Q: Which surface of the target does this minibinder cover?

A: A mostly helical patch, with an adjoining loop, on a hydrogenase expression/formation protein from Gammaproteobacteria. Every structure and binding verdict here comes from computation, not experiment.

Q: Here is the target: MSALIDRLTTEQGYPVAKLDTIDDLVAANDFLVLFFTNDPARCPESNDVAVILPELQWAFQNRFQVAVVDRESEQALKKRYPFNQWPALVVLQRGIPLEVISRVRDWAEYRAILEPLLVAGSQSEQPISNTRLS

And the 71-residue starting binder: MDERERVFELLIEAYIERYARRGSDYERIERVLGRQFGGFFAERLGLNEPAVAEFFRELFERVYRRYLERQ

Modelled complex:
């Protein structure tokens, strides 16, 4: 059991993705990130991702929803949304996998992967501080 | 900062448990955590690198002392 992962559903309020709820989650969210944790006792790197995810979501202005994959549904959902290594984030747009992020990455890597996926459909450029409206 | 600090304490505790079992000493564990999370902490707290290092050195020492007392 992982307190850091448990906080995602009990305090952060992320839904749990199960085989019987995944279609509703996909229908309700343009961008949905599925977090496959494995057993945190065998895969402690899942704790790293659990710390990063809420801050990553905030950094992208809540443009994606996160669902934590139910441990009993992991094998069935992995068949539908394949990935190679644990822990994994599967990025869906309207139910279609855009990107699969296998194994833990550092903060800069997560941002670099997600930015072209999430920003390409809206504002793509962040103001450079030395060239801001001043 | 109590809720965010608690999340960071849980993360540090998880790192200590993960790496102390493999014989890593305090300084190596702190370095591995800093490598993985240094940019995250700097951005999240809005601090330059020395200030981040000082903040987490103090927090890390507190958590590590508690870990040793439980052993």
């Amino acid at each position: 059991m992982s307190a850091l992962i448990d906080r995602l559903t009990t305090e952060q309020g992320y839904p749990v993705a199960k085989l019987d709820t995944i279609d509703d989650l996909v229908a309700a969210n343009d961008f949905l990130v599925l977090f496959f944790t494995n057993d945190p006792a065998r895969c402690p790197e899942s704790n790293d991702v659990a710390v990063i995810l809420p801050e990553l979501q905030w950094a992208f202005q809540n443009r994606f929803q996160v669902a934590v994959v139910d441990r009993e549904s992991e094998q069935a959902l992995k068949k539908r949304y394949p990935f190679n290594q644990w822990p994994a984030l599967v990025v869906l747009q309207r139910g279609i996998p855009l990107e699969v992020i296998s194994r833990v990455r550092d903060w800069a890597e997560y941002r670099a992967i997600l930015e072209p996926l999430l920003v390409a459909g809206s504002q793509s450029e962040q103001p450079i501080s030395n060239t801001r409206l001043s | 900062m109590d809720e965010r600090e608690r999340v960071f304490e849980l993360l540090i505790e998880a790192y200590i448990e993960r790496y102390a079992r493999r014989g890593s000493d305090y300084e190596r564990i702190e370095r591995v955590l800093g490598r993985q999370f240094g940019g995250f902490f700097a951005e999240r707290l809005g601090l330059n690198e020395p200030a981040v290092a000082e903040f987490f050195r103090e927090l890390f020492e507190r958590v590590y002392r508690r870990y040793l007392e439980r052993q």

How do they meet?

A: Two binder helices lie across target Asp48, Val51, Ile52 and Glu55. Helix 1 also reaches target Leu4 and Arg7, while helix 2 reaches Trp107 and Arg111. Each variant is compared with the parent, meaning the best design so far.

Q: Binder Arg44, in helix 2, rests against target Glu55 and forms a salt bridge with it. Give me a call on Arg44→Gln: keep, cut, or indifferent?

A: Indifferent; predicted binding is flat, so the parent stays. Glutamine loses the salt bridge but still lies against Glu55, suggesting that the charge is dispensable here.

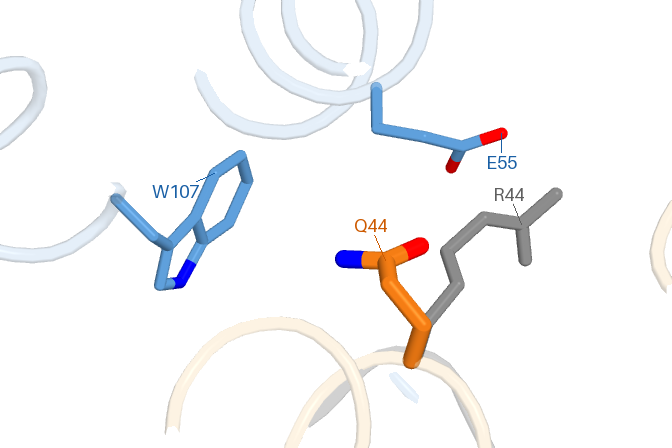
Arg44→Gln beside target Glu55 and Trp107, with the old side chain gray, the new one orange and target residues blue. Dashes in these pictures mark polar contacts in a single prediction; only those that persist from model to model count as bonds in the text.

Q: Binder Phe37, in helix 2, contacts target Asp48, Val51 and Ile52. Does Phe37→Leu do anything to binding at all?

A: Yes, it is predicted to weaken it greatly. The variant has no reliably modelled pose, so its contacts are unknown. Possibly the smaller leucine cannot fill the space the ring occupies.

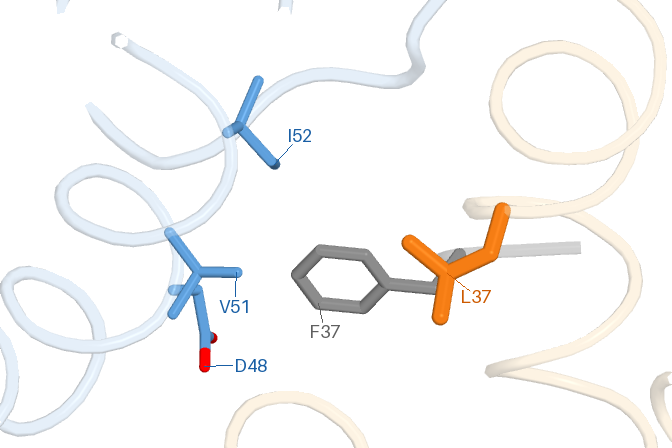
Phe37→Leu with target Asp48, Val51 and Ile52.

Q: Binder Tyr15, in helix 1, leans on target Asp48 and hydrogen-bonds to it. True or false: Tyr15→Ile would outperform the parent.

A: False, it is expected to underperform badly. Isoleucine only grazes Asp48, and binder Phe37 loses contact with target Val51. A short, nonpolar side chain probably leaves the carboxylate short of a partner.

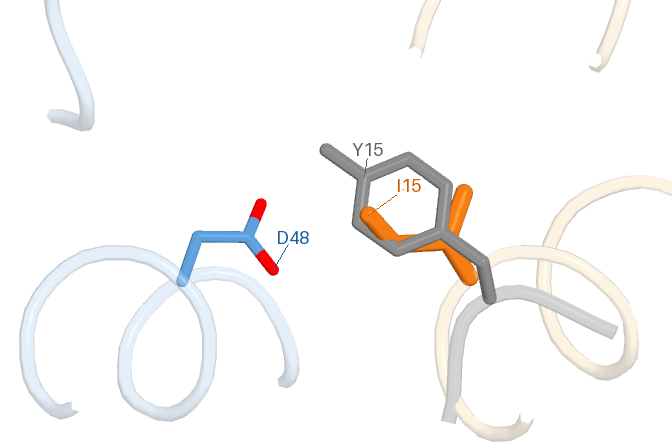
Tyr15→Ile with target Asp48.

Q: Binder Arg6, in helix 1, sits near the like charge of target Arg7. Classify binding after Arg6→Glu as increased, decreased, or unchanged.

A: Unchanged, by prediction. The new glutamate forms a salt bridge with target Arg7, but binder Glu3 loses its own, so one pairing may simply replace another. The binder keeps Arg6.

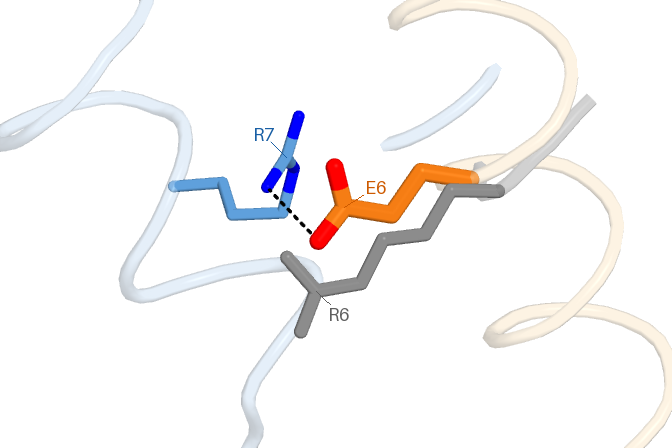
Arg6→Glu with target Arg7.

Q: Binder Leu11, in helix 1, packs against target Val51. Your call on Leu11→Met: keep, cut, or indifferent?

A: Cut; modelled binding worsens sharply. Methionine still touches Val51, although binder Phe40 no longer does. Leucine's branched shape may support the surrounding packing better, but the contacts hardly explain so large a drop.

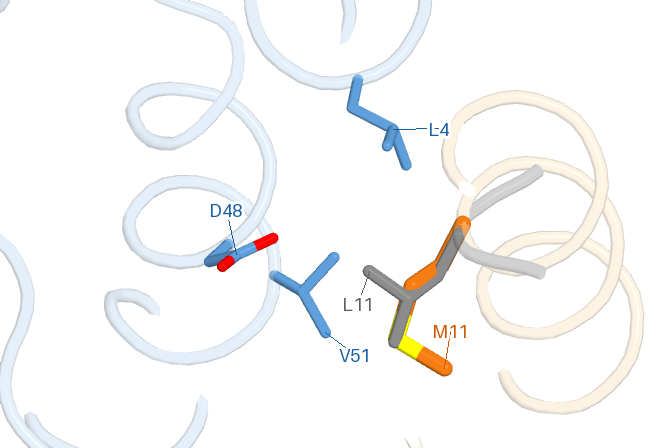
Leu11→Met with target Leu4, Asp48 and Val51.

Q: Back to binder Tyr15 and its hydrogen bond to target Asp48. Does Tyr15→Lys do anything to binding?

A: Yes, it strengthens predicted binding, and this variant becomes the parent. Lysine lies against Asp48 and forms a salt bridge with it. The pose shifts, bringing binder Phe8 onto target Val51 and binder Leu11 onto target Leu4, while some other contacts lapse. Taken with tyrosine and isoleucine, this suggests that Asp48 wants a polar partner, preferably a positive one.

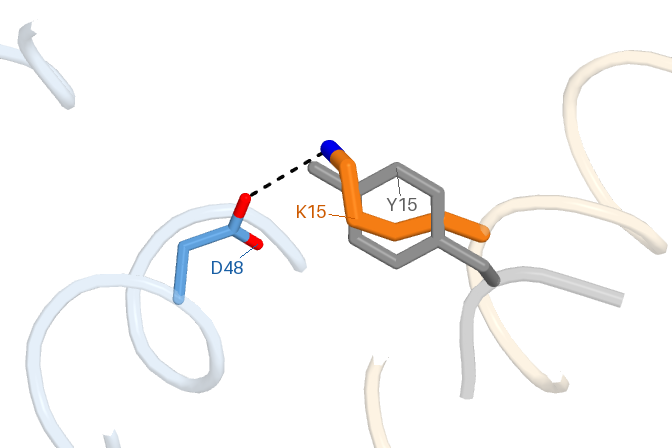
Tyr15→Lys with target Asp48.

Q: Binder Phe40, in helix 2, now rests on target Glu55 and Trp107. True or false: Phe40→Met would outperform the parent.

A: True, it is predicted to bind better, and Met40 is carried forward. It touches the same residues, while binder Arg35 gains contact with target Asp106. A flexible chain may settle here more easily than a rigid ring.

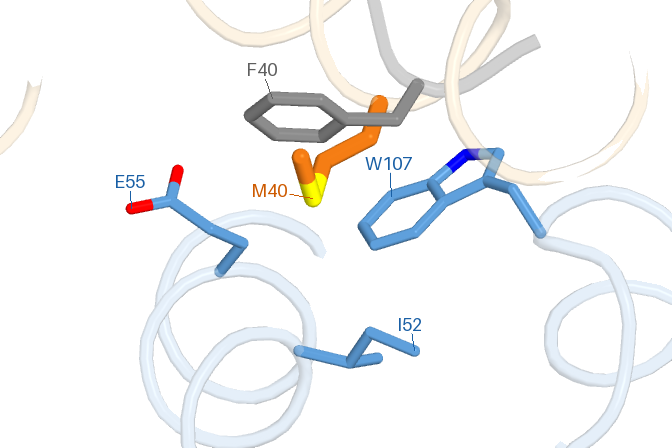
Phe40→Met with target Ile52, Glu55 and Trp107.

Q: Binder Glu3, in helix 1, lies near another acid, target Glu11. Is binding increased, decreased, or unchanged by Glu3→Asp?

A: Unchanged in the predictions, so Glu3 stays. Aspartate gains a salt bridge to target Arg7 but remains close to Glu11. An ion pair at the edge of the interface may be worth little.

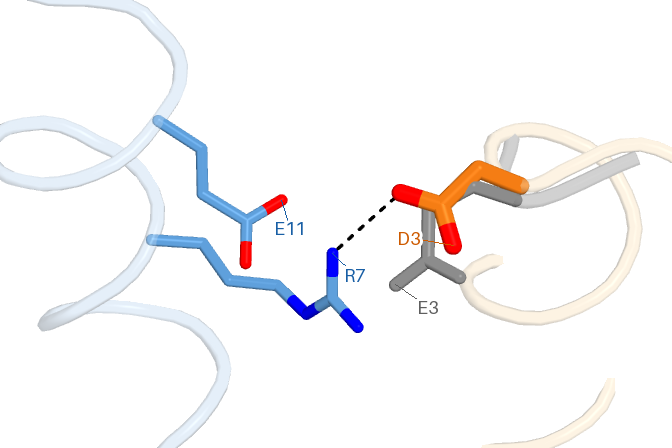
Glu3→Asp with target Arg7 and Glu11.

Q: Binder Val7, in helix 1, touches target Leu4, Arg7 and Val51. Give me a call on Val7→Leu: keep, cut, or indifferent?

A: Keep; computed binding improves, and Leu7 joins the parent. It sits against target Ala3 and Leu4, giving up Arg7 and Val51, while binder Met40 now reaches Val51. The longer side chain plausibly fits the nonpolar start of the target's first helix better.

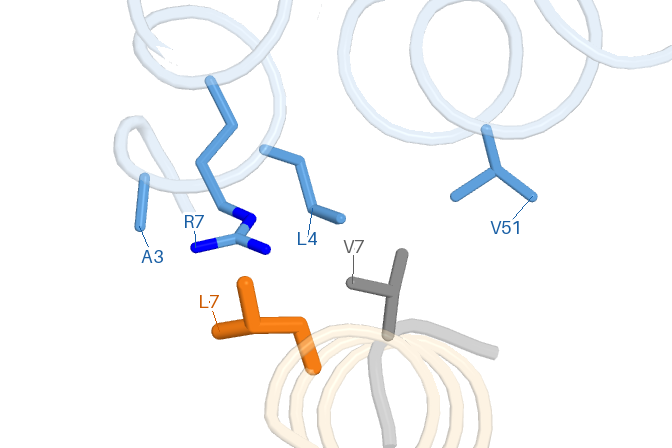
Val7→Leu with target Ala3, Leu4, Arg7 and Val51.

Q: Binder Gly39, in helix 2, only brushes target Trp107. Does Gly39→Asp affect binding at all?

A: Yes, it weakens predicted binding severely. Aspartate presses against Trp107, while binder Met40 loses target Val51 and binder Leu7 loses target Ala3. Added bulk, a charge against the ring, or both could be responsible.

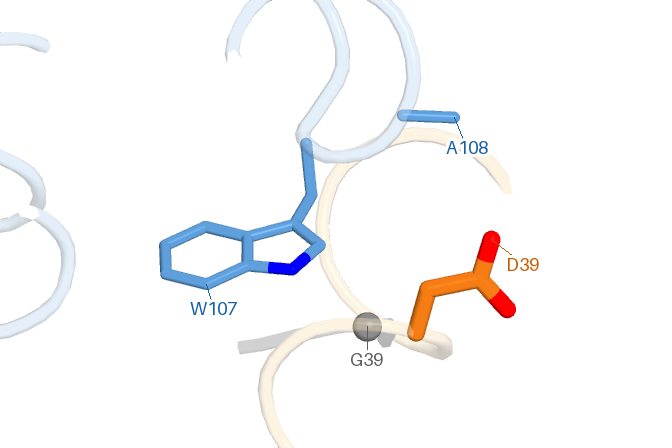
Gly39→Asp with target Trp107 and Ala108.

Q: Binder Arg35, in helix 2, lies against target Asp106. True or false: Arg35→Asn would outperform the parent.

A: False, the two are expected to tie, and Arg35 stays. Asparagine keeps the Asp106 contact, and its backbone hydrogen-bonds to that of target Trp107. Neighboring binder residues gain contacts too, without a net benefit. A positive charge seems unnecessary here.

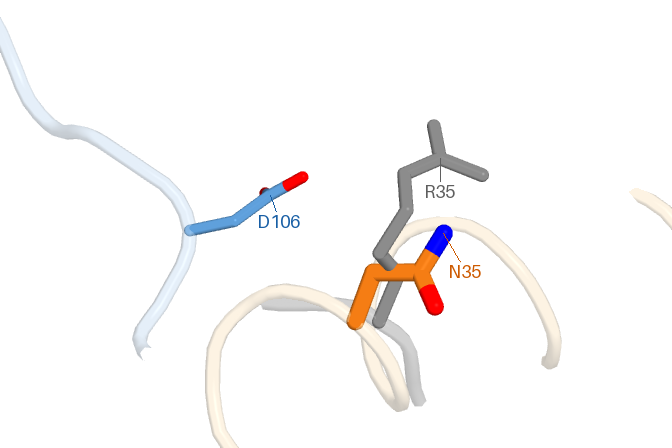
Arg35→Asn with target Asp106.

Q: Binder Gln36, in helix 2, hydrogen-bonds to target Asp48 and, backbone to backbone, to Trp107. Classify binding after Gln36→Trp as increased, decreased, or unchanged.

A: Decreased, by a wide predicted margin. Tryptophan still hydrogen-bonds to Asp48, but the backbone bond disappears, the pose shifts, and binder Lys15 no longer packs against Asp48. The ring is probably too bulky for this spot.

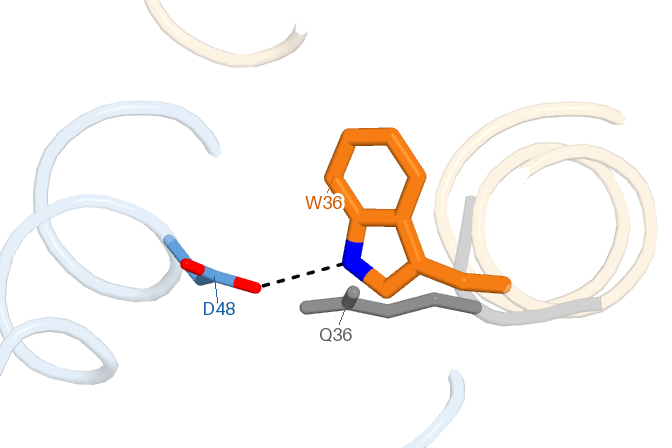
Gln36→Trp with target Asp48, the old binder overlaid on the new pose.

Q: Binder Arg44 now touches target Trp58 as well as pairing with Glu55. Keep, cut, or indifferent on Arg44→Trp?

A: Cut; modelled binding is much worse. Tryptophan scarcely reaches Glu55 and loses Trp58. Since glutamine is tolerated in the starting design, the likelier problem is the ring's poor fit rather than the missing charge alone.

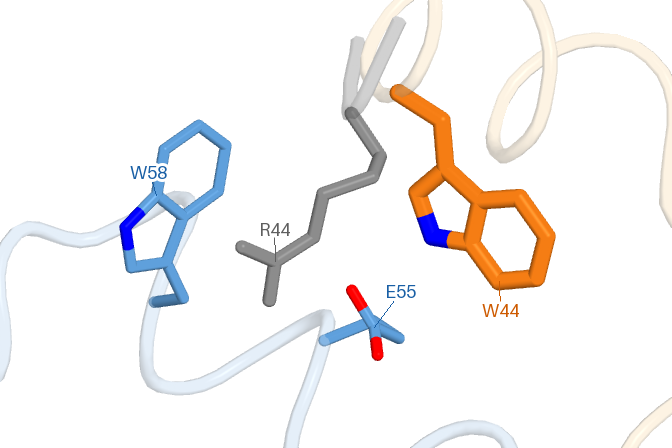
Arg44→Trp with target Glu55 and Trp58.

Q: Binder Met40 now contacts target Val51, Ile52, Glu55 and Trp107. Does the reversal, Met40→Phe, do anything to binding?

A: Yes, it is predicted to weaken it. Phenylalanine keeps Glu55 and Trp107 but misses Val51 and Ile52. This agrees with the forward mutation and suggests that methionine follows this surface more closely.

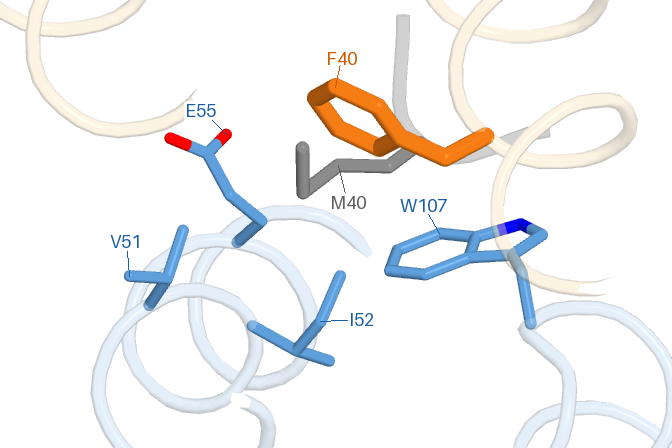
Met40→Phe with target Val51, Ile52, Glu55 and Trp107.

Q: Binder Arg4, in helix 1, sits near target Arg7, positive beside positive. True or false: Arg4→Met would outperform the parent.

A: False, it is expected to underperform. Methionine removes the like-charge pairing and touches target Glu55, but binder Leu7 loses target Ala3 and binder Phe8 loses target Val51. The disturbed packing may outweigh any electrostatic relief.

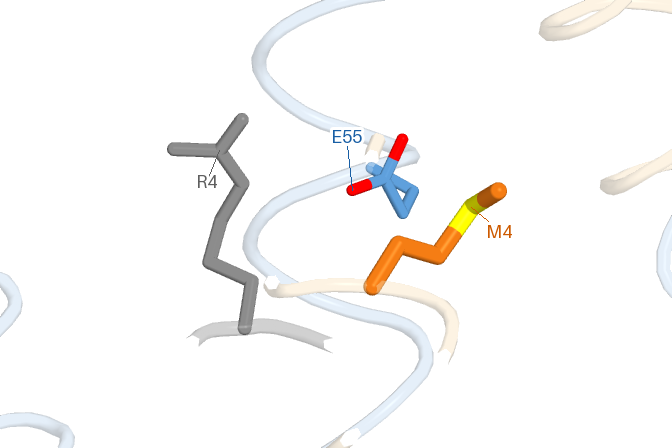
Arg4→Met with target Glu55, the old binder overlaid on the new pose.

Q: Take binder Gln36 again, with its hydrogen bonds to target Asp48 and the Trp107 backbone. Classify binding after Gln36→Ile as increased, decreased, or unchanged.

A: Decreased, and steeply, in the predictions. Isoleucine preserves the backbone bond and touches target Val104, but cannot hydrogen-bond to Asp48. Tryptophan shows the converse loss, so glutamine may suit this position because it allows both interactions.

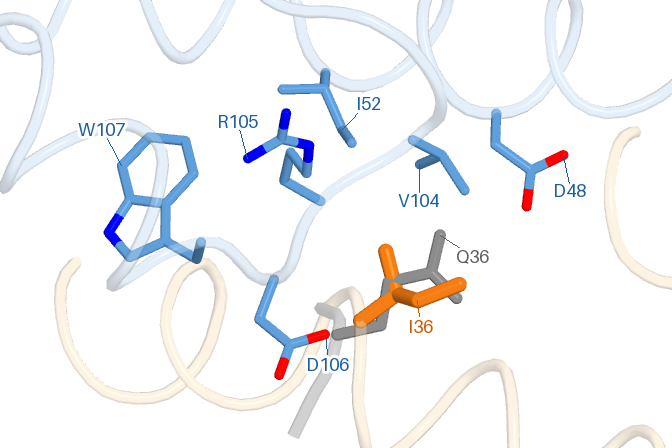
Gln36→Ile with target Asp48, Ile52 and Val104 through Trp107.

Q: Which design comes out best overall?

A: The one carrying Val7→Leu/Tyr15→Lys/Phe40→Met. It is predicted to bind far better than the starting binder, and its interface is modelled with confidence.

Its sequence is: MDERERLFELLIEAKIERYARRGSDYERIERVLGRQFGGMFAERLGLNEPAVAEFFRELFERVYRRYLERQ

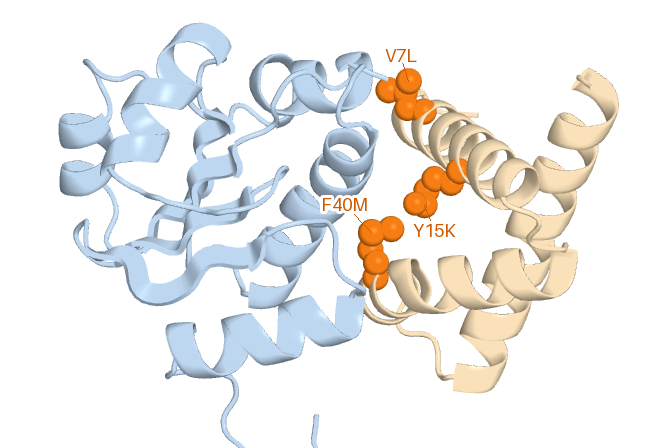
The whole final complex, with the target pale blue, the binder pale orange and the side chains that differ from the start as orange spheres.

Q: So what does this target want from a binder?

A: The predictions favor closely fitted nonpolar side chains. On helix 1, binder Leu7 and Leu11 cover target Leu4, and binder Phe8 meets target Val51. On helix 2, aromatic Phe37 sits on target Ile52, and flexible Met40 spans target Val51, Ile52, Glu55 and Trp107.

They also favor polar partners for target Asp48: a positive lysine at binder position 15 and a hydrogen-bonding glutamine at 36. Binder Glu43 engages target Trp107 and Arg111, though no variant tests its importance. Binder positions 3, 6 and 35 each tolerate the substitution tried, as 44 does glutamine, and new salt bridges to target Arg7 bring no computed gain.

The predictions disfavor isoleucine at binder positions 15 and 36, tryptophan at 36 and 44, aspartate in place of Gly39, and methionine in place of Arg4. Even the conservative Leu11→Met and Phe37→Leu are costly, so shape appears to matter here as much as hydrophobicity.